Side-chain replacements in a minibinder against a mycobacterial DUF3060 protein

The target was a DUF3060 domain-containing protein from Mycobacterium sp., possibly a single domain of it: MKRTLPYRALAACAIAIPFTVAAGAPTGQAKNGDTHITGEGVEQTIDCNGATLLVDGTRTTVNALGTCWAVTVMGSGHTVVADNVVHDITVYGSNESVFYKGGQPIVWDRGRELGMTNRISQVAG

The starting design was a 68-residue minibinder: MIEMEVVYETKRYKLVFVEENGKKMYIIYRKDSNGNDEEVSRYIVDTPSSKDRRILKEMVERYEEYDQ

The predicted pose of the binder on its target:
């Protein structure tokens, strides 16, 4: 066995690693079309498919492809990179980084109102 | 000494304020059908305020809304 997958490259193609469900349930499952990600240290690529992305847990990295209606980030230490967000980006946690390439969402940094530091910015596609 | 206060509660979630050894924090729990609570988030705060509670209640409502 010679193949070692770099962590970053593997995250970009999450299909190669099957998910293992454990206590505190990691997720990439849709509910009513929405994607709920929870867990610790998880790196995933998902397709928002016009729905809402909810990110919870700690220190996840999420690549949200396609169009998200909304992005809601809870927990702490998450990094979200989204292709396109239509309605809103709402961050409740701390040390969150949300980068979006397209759309004109309403940006609400509720974590900053709680005295925490987050970064939410539009980036180049 | 541990002090605990249930600040807000919905059908599936509970917001609790906890003070332990001078550390102040809010914890959001998801309640299961067996009466067990699972911690889903926590927020350590230096100076708690009514603004904190308002925002965290909003957050709990967002959890409830998305938990379908």
């Amino acid at each position: 066995m010679k193949r070692t997958l770099p962590y970053r490259a593997l995250a970009a193609c999450a299909i190669a690693i099957p998910f293992t469900v454990a206590a505190g349930a990691p997720t990439g499952q849709a509910k009513n079309g929405d994607t709920h990600i929870t867990g610790e240290g998880v790196e995933q690529t998902i397709d928002c498919n016009g729905a809402t992305l909810l990110v919870d847990g700690t220190r996840t990295t999420v690549n949200a492809l396609g169009t998200c209606w909304a992005v809601t980030v809870m927990g702490s230490g998450h990094t979200v990179v989204a292709d396109n967000v239509v309605h809103d980006i709402t961050v409740y946690g701390s040390n969150e980084s949300v980068f979006y390439k397209g759309g004109q969402p309403i940006v609400w940094d509720r974590g900053r109102e709680l005295g925490m530091t987050n970064r939410i910015s539009q980036v180049a596609g | 000494m541990i002090e605990m206060e249930v600040v807000y509660e919905t059908k599936r979630y509970k917001l609790v304020f906890v003070e332990e050894n001078g550390k102040k924090m809010y914890i959001i729990y998801r309640k299961d059908s067996n009466g067990n609570d699972e911690e889903v988030s926590r927020y350590i705060v230096d100076t708690p305020s009514s603004k904190d509670r308002r925002i965290l209640k909003e957050m709990v409502e967002r959890y409830e809304e998305y938990d379908q």

The site spanned the target's strands (H36, T52, L54, T72, D88, T90, W108), loops (D34, D56, M74, Y92, G93, M116) and helical residues (R110, E113, L114). The binder met it mainly through one helix, with Y43 contributing from its fourth strand. All structures and outcomes here were computed, and none was measured. Each mutant was compared with the parent sequence, meaning the best design up to that point.

Mutant 1. I55M/Y63F altered the binder's helix, where I55 lay against target E113 and L114, and Y63 hydrogen-bonded to target D56 beside M74. It ranked far worse, with no reliable placement on the target. Phenylalanine lacks the hydroxyl that bonded to D56, a plausible cause, although I55M may have contributed.

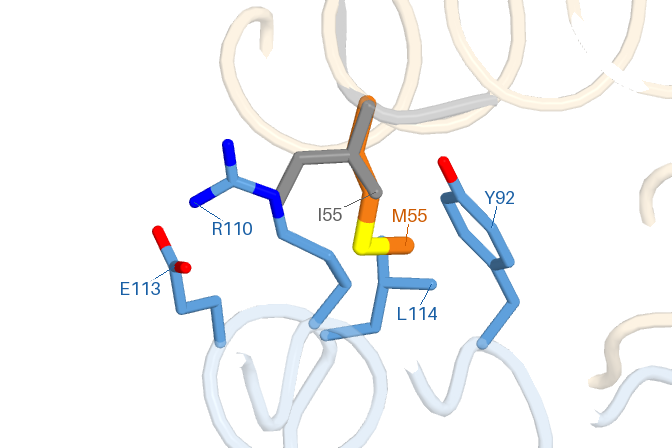
I55M, with the old side chain gray, the new one orange, and target Y92, R110, E113 and L114 blue. In every panel, a dashed line is a polar contact in that particular model; the text counts only contacts that most of the models share.

Mutant 2. R42K/V60A changed a strand residue and a helix residue, neither in sustained contact with the target. The pair was predicted to be helpful and entered the parent sequence. Both positions remained out of contact, but the binder shifted and its Y43 gained packing against target L114, suggesting an indirect benefit.

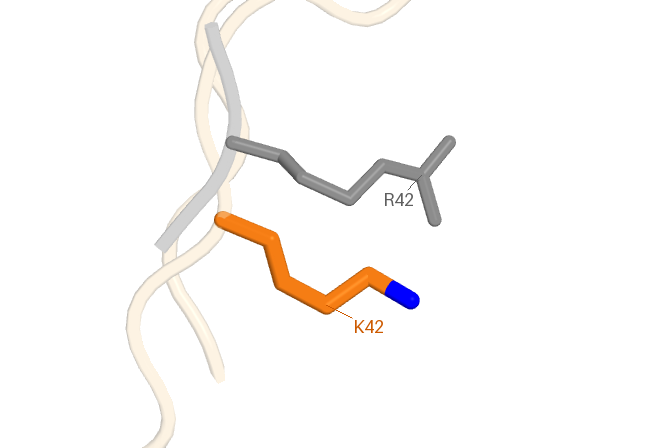
R42K, with no target residue near enough to show.

Mutant 3. K51Q/R54Q/R62K replaced helix residues K51 and R54, which grazed target E113, and R62, which hydrogen-bonded to target T72 and rested on M74 and Y92. This mutant ranked worse. Q51 gained a hydrogen bond to target E113, while K62 kept the packing but lost the T72 bond. Lysine may have been a poor substitute for arginine's broad hydrogen-bonding group.

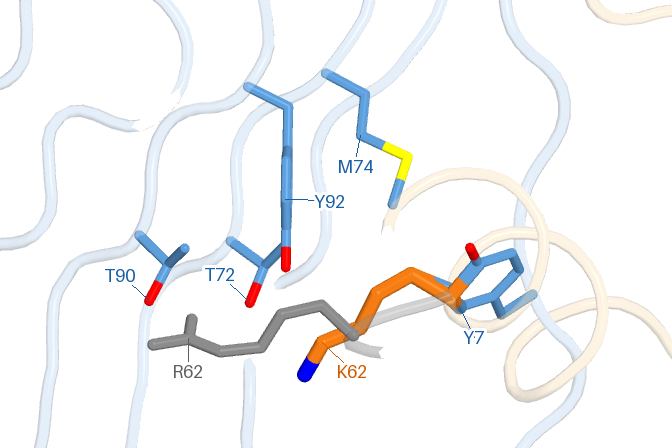
R62K beside target T72, M74, T90 and Y92.

Mutant 4. E3K/E65A removed glutamates from the first strand and the helix, neither with a lasting target contact. It ranked better and became the parent sequence. The new residues made no lasting contact either, although binder R62 now lay against target T90 in a shifted pose. The contacts did not reveal which replacement mattered.

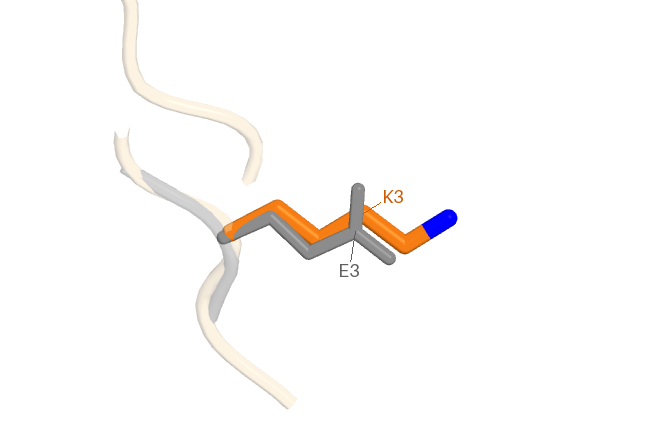
E3K, with no target residue within drawing distance.

Mutant 5. Y43K/Y63L exchanged two tyrosines. Y43 had hydrogen-bonded to the backbone of target L114 and leaned on L114 and M116, while Y63 had engaged target D56 and M74. The change was predicted to be very harmful, and no dependable pose emerged. Losing aromatic packing and hydroxyl groups together probably removed too much support.

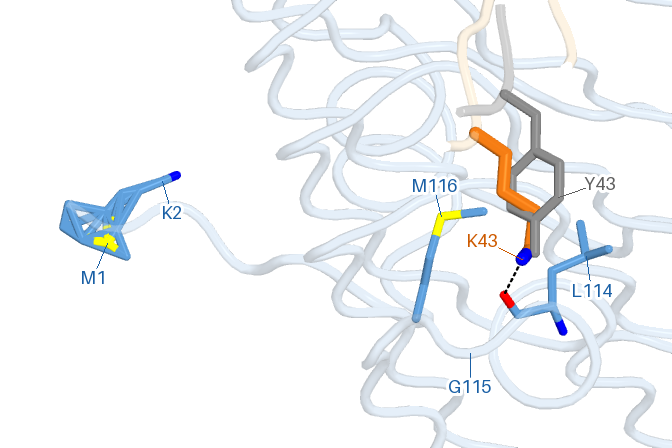
Y43K near target L114, G115 and M116.

Mutant 6. Y43E/R62M changed the tyrosine against target L114 and M116, along with R62, which by now hydrogen-bonded to target T72, T90 and Y92 and formed a salt bridge with D88. It ranked far worse and could not be placed with confidence. Methionine cannot reproduce that polar network, and glutamate probably suited the hydrophobic patch poorly.

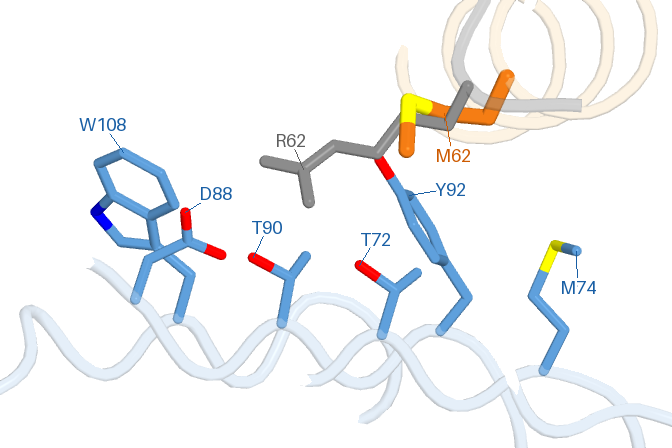
R62M among target T72, D88, T90 and Y92.

Mutant 7. In S41M/M59F, the original strand serine brushed target R3, and the helix methionine sat against target M74 and Y92. The pair was predicted to be harmful. The binder adopted a different pose, with M41 on target G75 and M116, and F59 on target Y92, R110 and M116. The rigid ring may not have fitted where flexible methionine had.

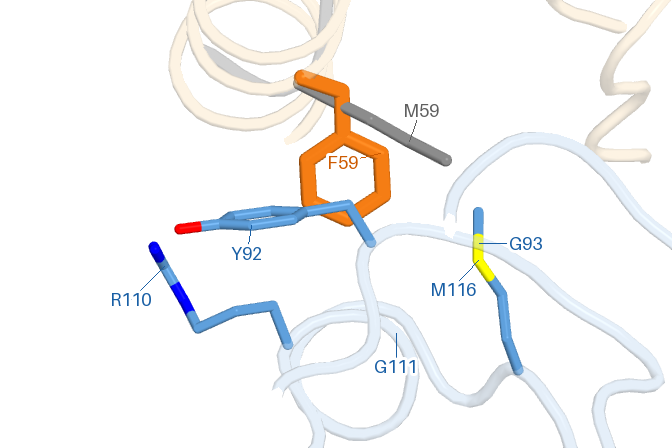
M59F with target Y92, R110 and M116.

Mutant 8. E9I/E39L made two strand positions hydrophobic; E9 had no regular target partner, and E39 only skimmed target T4. The result ranked worse. The pose shifted and neither new residue held a contact, so the interface offered no clear explanation.

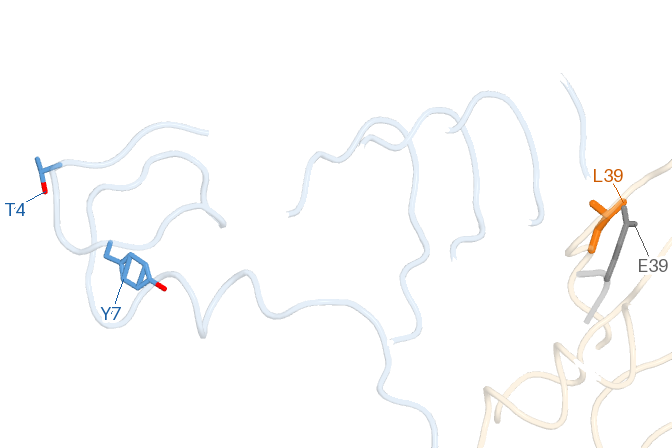
E39L near target T4 and Y7.

Mutant 9. V40T/R62Q replaced a strand valine that grazed target R3 and T4, and the arginine bonded to target T72, D88, T90 and Y92. It ranked far worse. Q62 rested on target M74 and Y92 without those bonds, and binder L56 gained packing on target L114. Shorter, uncharged glutamine apparently could not sustain the network.

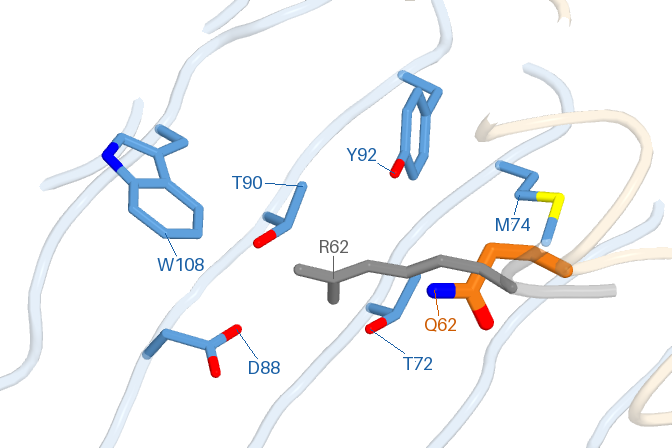
R62Q facing target T72, M74, D88, T90 and Y92.

Mutant 10. E58S/D67R changed a helix glutamate, salt-bridged to target R110 and hydrogen-bonded to Y92, and a tail aspartate lightly touching target H36. The combination was predicted to be harmful. S58 still bonded to target Y92 but lost the packing there and the salt bridge, a likely cost. R67 only brushed target K31 and N32.

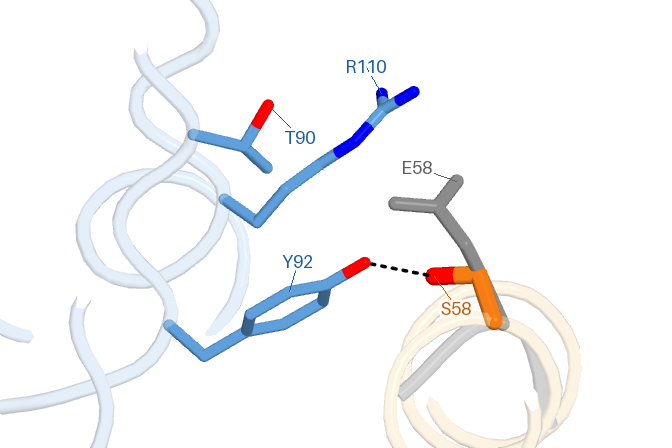
E58S beside target T90, Y92 and R110.

Mutant 11. K42L/L56P altered a strand lysine in marginal contact with target M1 and T4, and a helix leucine grazing target L114. This mutant ranked far worse. Binder Y43 moved from target L114 to G75, binder D52 lost its L114 packing, and binder R62 lost its salt bridge to target D88. Proline may have distorted the helix, spreading the damage.

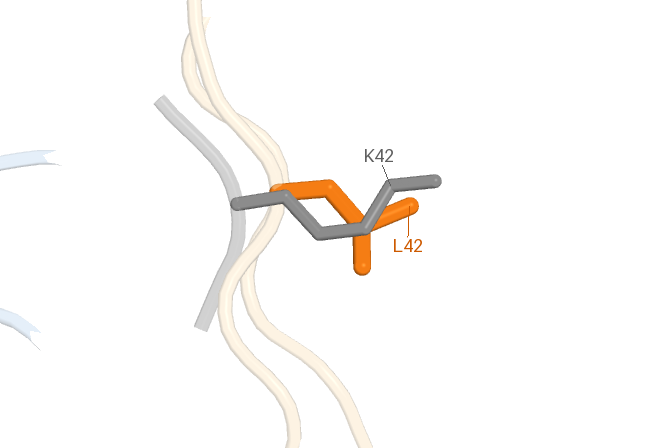
K42L, with no target residue close enough to appear.

Mutant 12. E9Q/Y63H/D67P replaced the noncontacting E9, the tyrosine bonded to target D56, and the aspartate skimming target H36. Together they were predicted to be very harmful. H63 kept packing on target M74 but lost D56, P67 held no contact, and binder Y43 lost its packing on target L114. Histidine was perhaps too short to reach the aspartate.

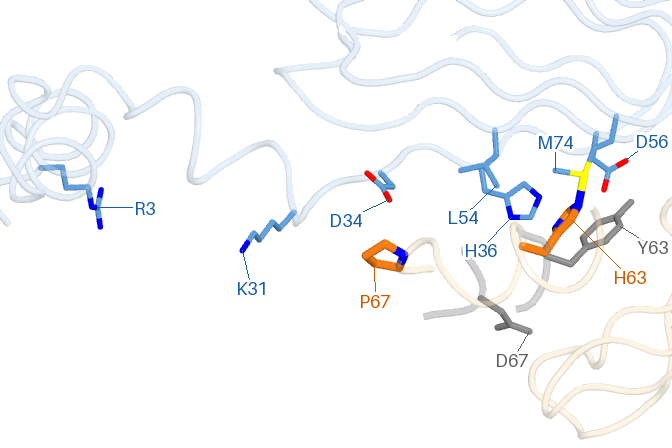
Y63H/D67P with target H36, L54, D56 and M74.

Mutant 13. S50D/K51L/D67G changed S50 and K51, early in the helix, and D67 in the tail. S50 had no stable contact, K51 grazed target E113, and D67 grazed target H36. The mutant ranked better and became the parent sequence. The new residues made faint contacts at most, but binder Q68 now lay against target H36 and formed a backbone hydrogen bond with it. Glycine's flexibility may have let the tail settle, though no replacement was tested alone.

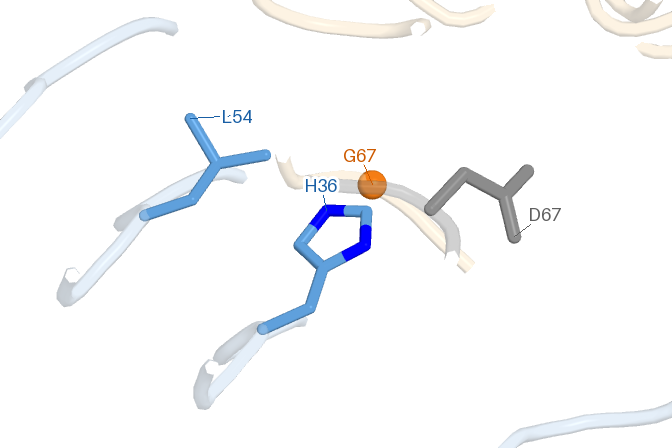
D67G near target H36 and L54.

Mutant 14. E58P/A65I replaced the glutamate paired with target R110 and Y92, and an alanine just reaching target D34. It ranked far worse, leaving no trustworthy pose. Proline cannot form the salt bridge and probably disturbed the helix, while the bulkier isoleucine may have added to the problem.

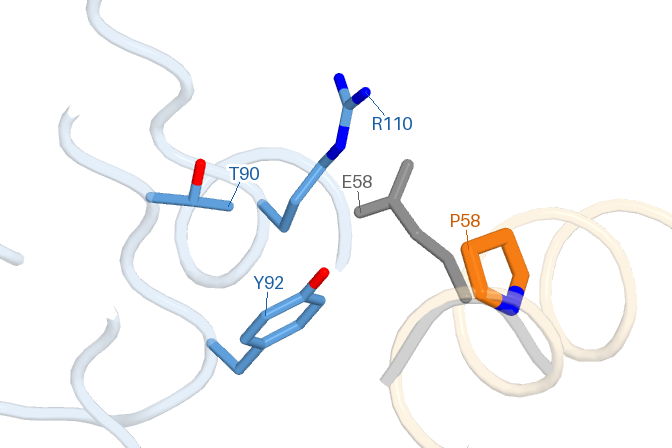
E58P with target T90, Y92 and R110.

Mutant 15. K11I/R62Q/Y63K changed a noncontacting loop lysine, the arginine bonded around target D88, and the tyrosine bonded to target D56. The set was predicted to be very harmful, and the binder found no convincing placement. Removing neighbouring polar anchors was the likely cause, and offering target D56 a positive charge did not rescue it.

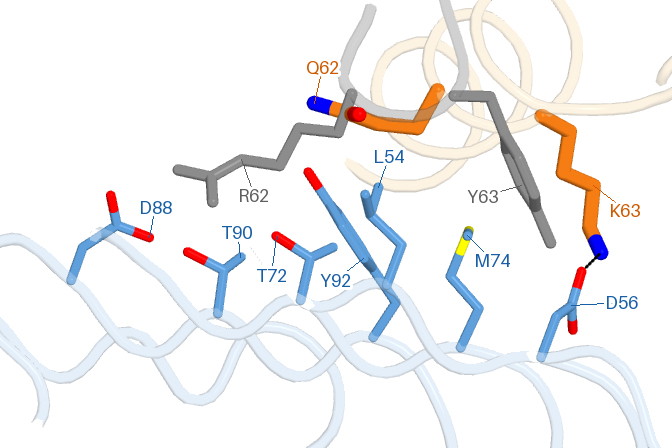
R62Q/Y63K facing target D56, T72, M74, D88, T90 and Y92.

Mutant 16. D52F/A65Q enlarged helix residues that lightly touched target L114 and D34, respectively. It ranked worse. F52 packed against target L114, while Q65 still only brushed target D34. These contacts did not explain the decline, but showed that added packing need not improve a design.

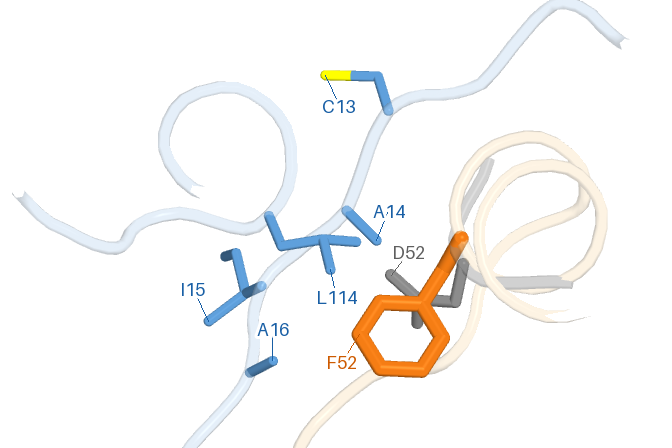
D52F beside target L114 and residues C13 to A16.

Mutant 17. K11Q/A65V/Q68E changed the noncontacting K11, the alanine near target D34, and the terminal glutamine bonded to target H36. The outcome was a far worse ranking. E68 left H36 and merely grazed target T27, and V65 held no contact. Added negative charge may have displaced the tail, or valine, which helices disfavor, may have unsettled it.

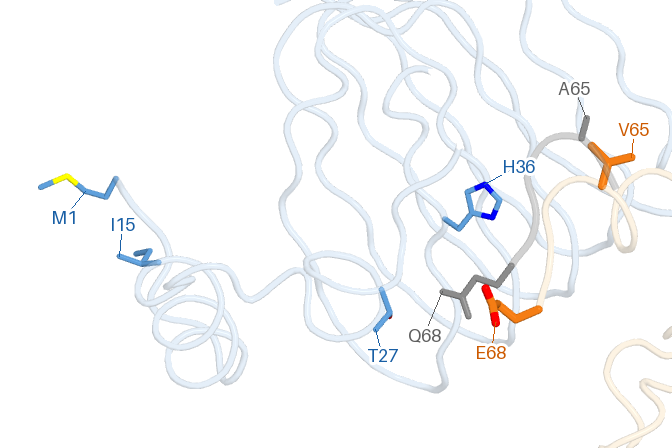
Q68E/A65V with target T27 and H36.

Mutant 18. M59L/A65M/Y66V altered the helix where M59 met target M74 and Y92, A65 skimmed target D34, and Y66 covered target T52 and L54. It was predicted to be very harmful. L59 kept its partners, but V66 reached only target L54. Binder R62 lost its packing on target T90, and binder Q68 its bond to target H36. Valine was plausibly too small to seat this end of the helix.

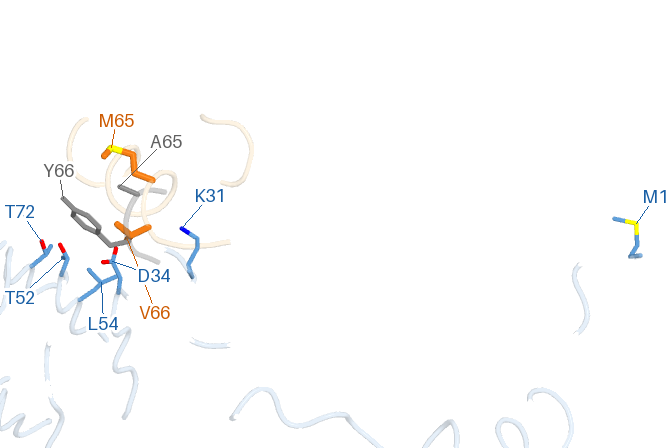
Y66V/A65M near target D34, T52, L54 and T72.

The best design was mutant 13, which carried E3K/R42K/S50D/K51L/V60A/E65A/D67G. It ranked far better than the starting design and had a confidently predicted interface.

Its sequence was: MIKMEVVYETKRYKLVFVEENGKKMYIIYRKDSNGNDEEVSKYIVDTPSDLDRRILKEMAERYEAYGQ

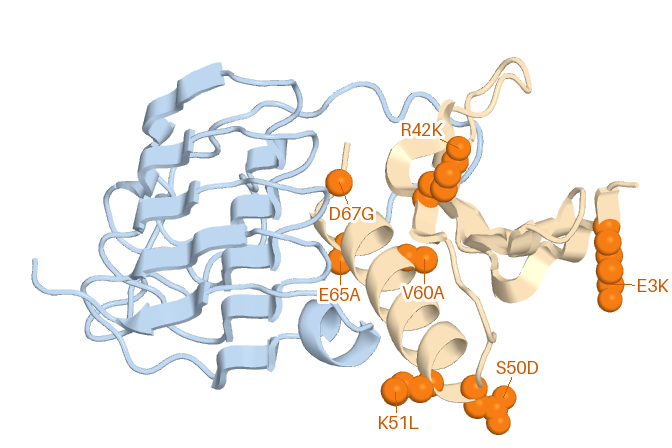
The final complex, with the target pale blue, the binder pale orange, and side chains that differ from the start as orange spheres.

The predictions favored a binder helix that combined polar anchors with hydrophobic packing. Arginine at 62 bonded to target T72, T90 and Y92 and paired with D88, tyrosine at 63 reached target D56 while resting on M74, and glutamate at 58 engaged target R110 and Y92. Around them, aliphatic I55 lay against target Y92, R110, E113 and L114, flexible M59 against target M74 and Y92, and aromatic Y66 over target T52 and L54. Outside the helix, binder Y43 covered target M116 and bonded to the Y92 backbone, while neutral Q68 held target H36.

The gains came from peripheral replacements that left those residues intact, and included small side chains at binder positions 60, 65 and 67. The predictions disfavored proline in the helix, shorter or uncharged residues at 62, loss of tyrosine at 43, 63 or 66, and bulkier residues at 65. Because every mutant combined replacements, these preferences remained inferences, best supported at R62 and Y63, where every alternative tried belonged to a mutant that ranked worse.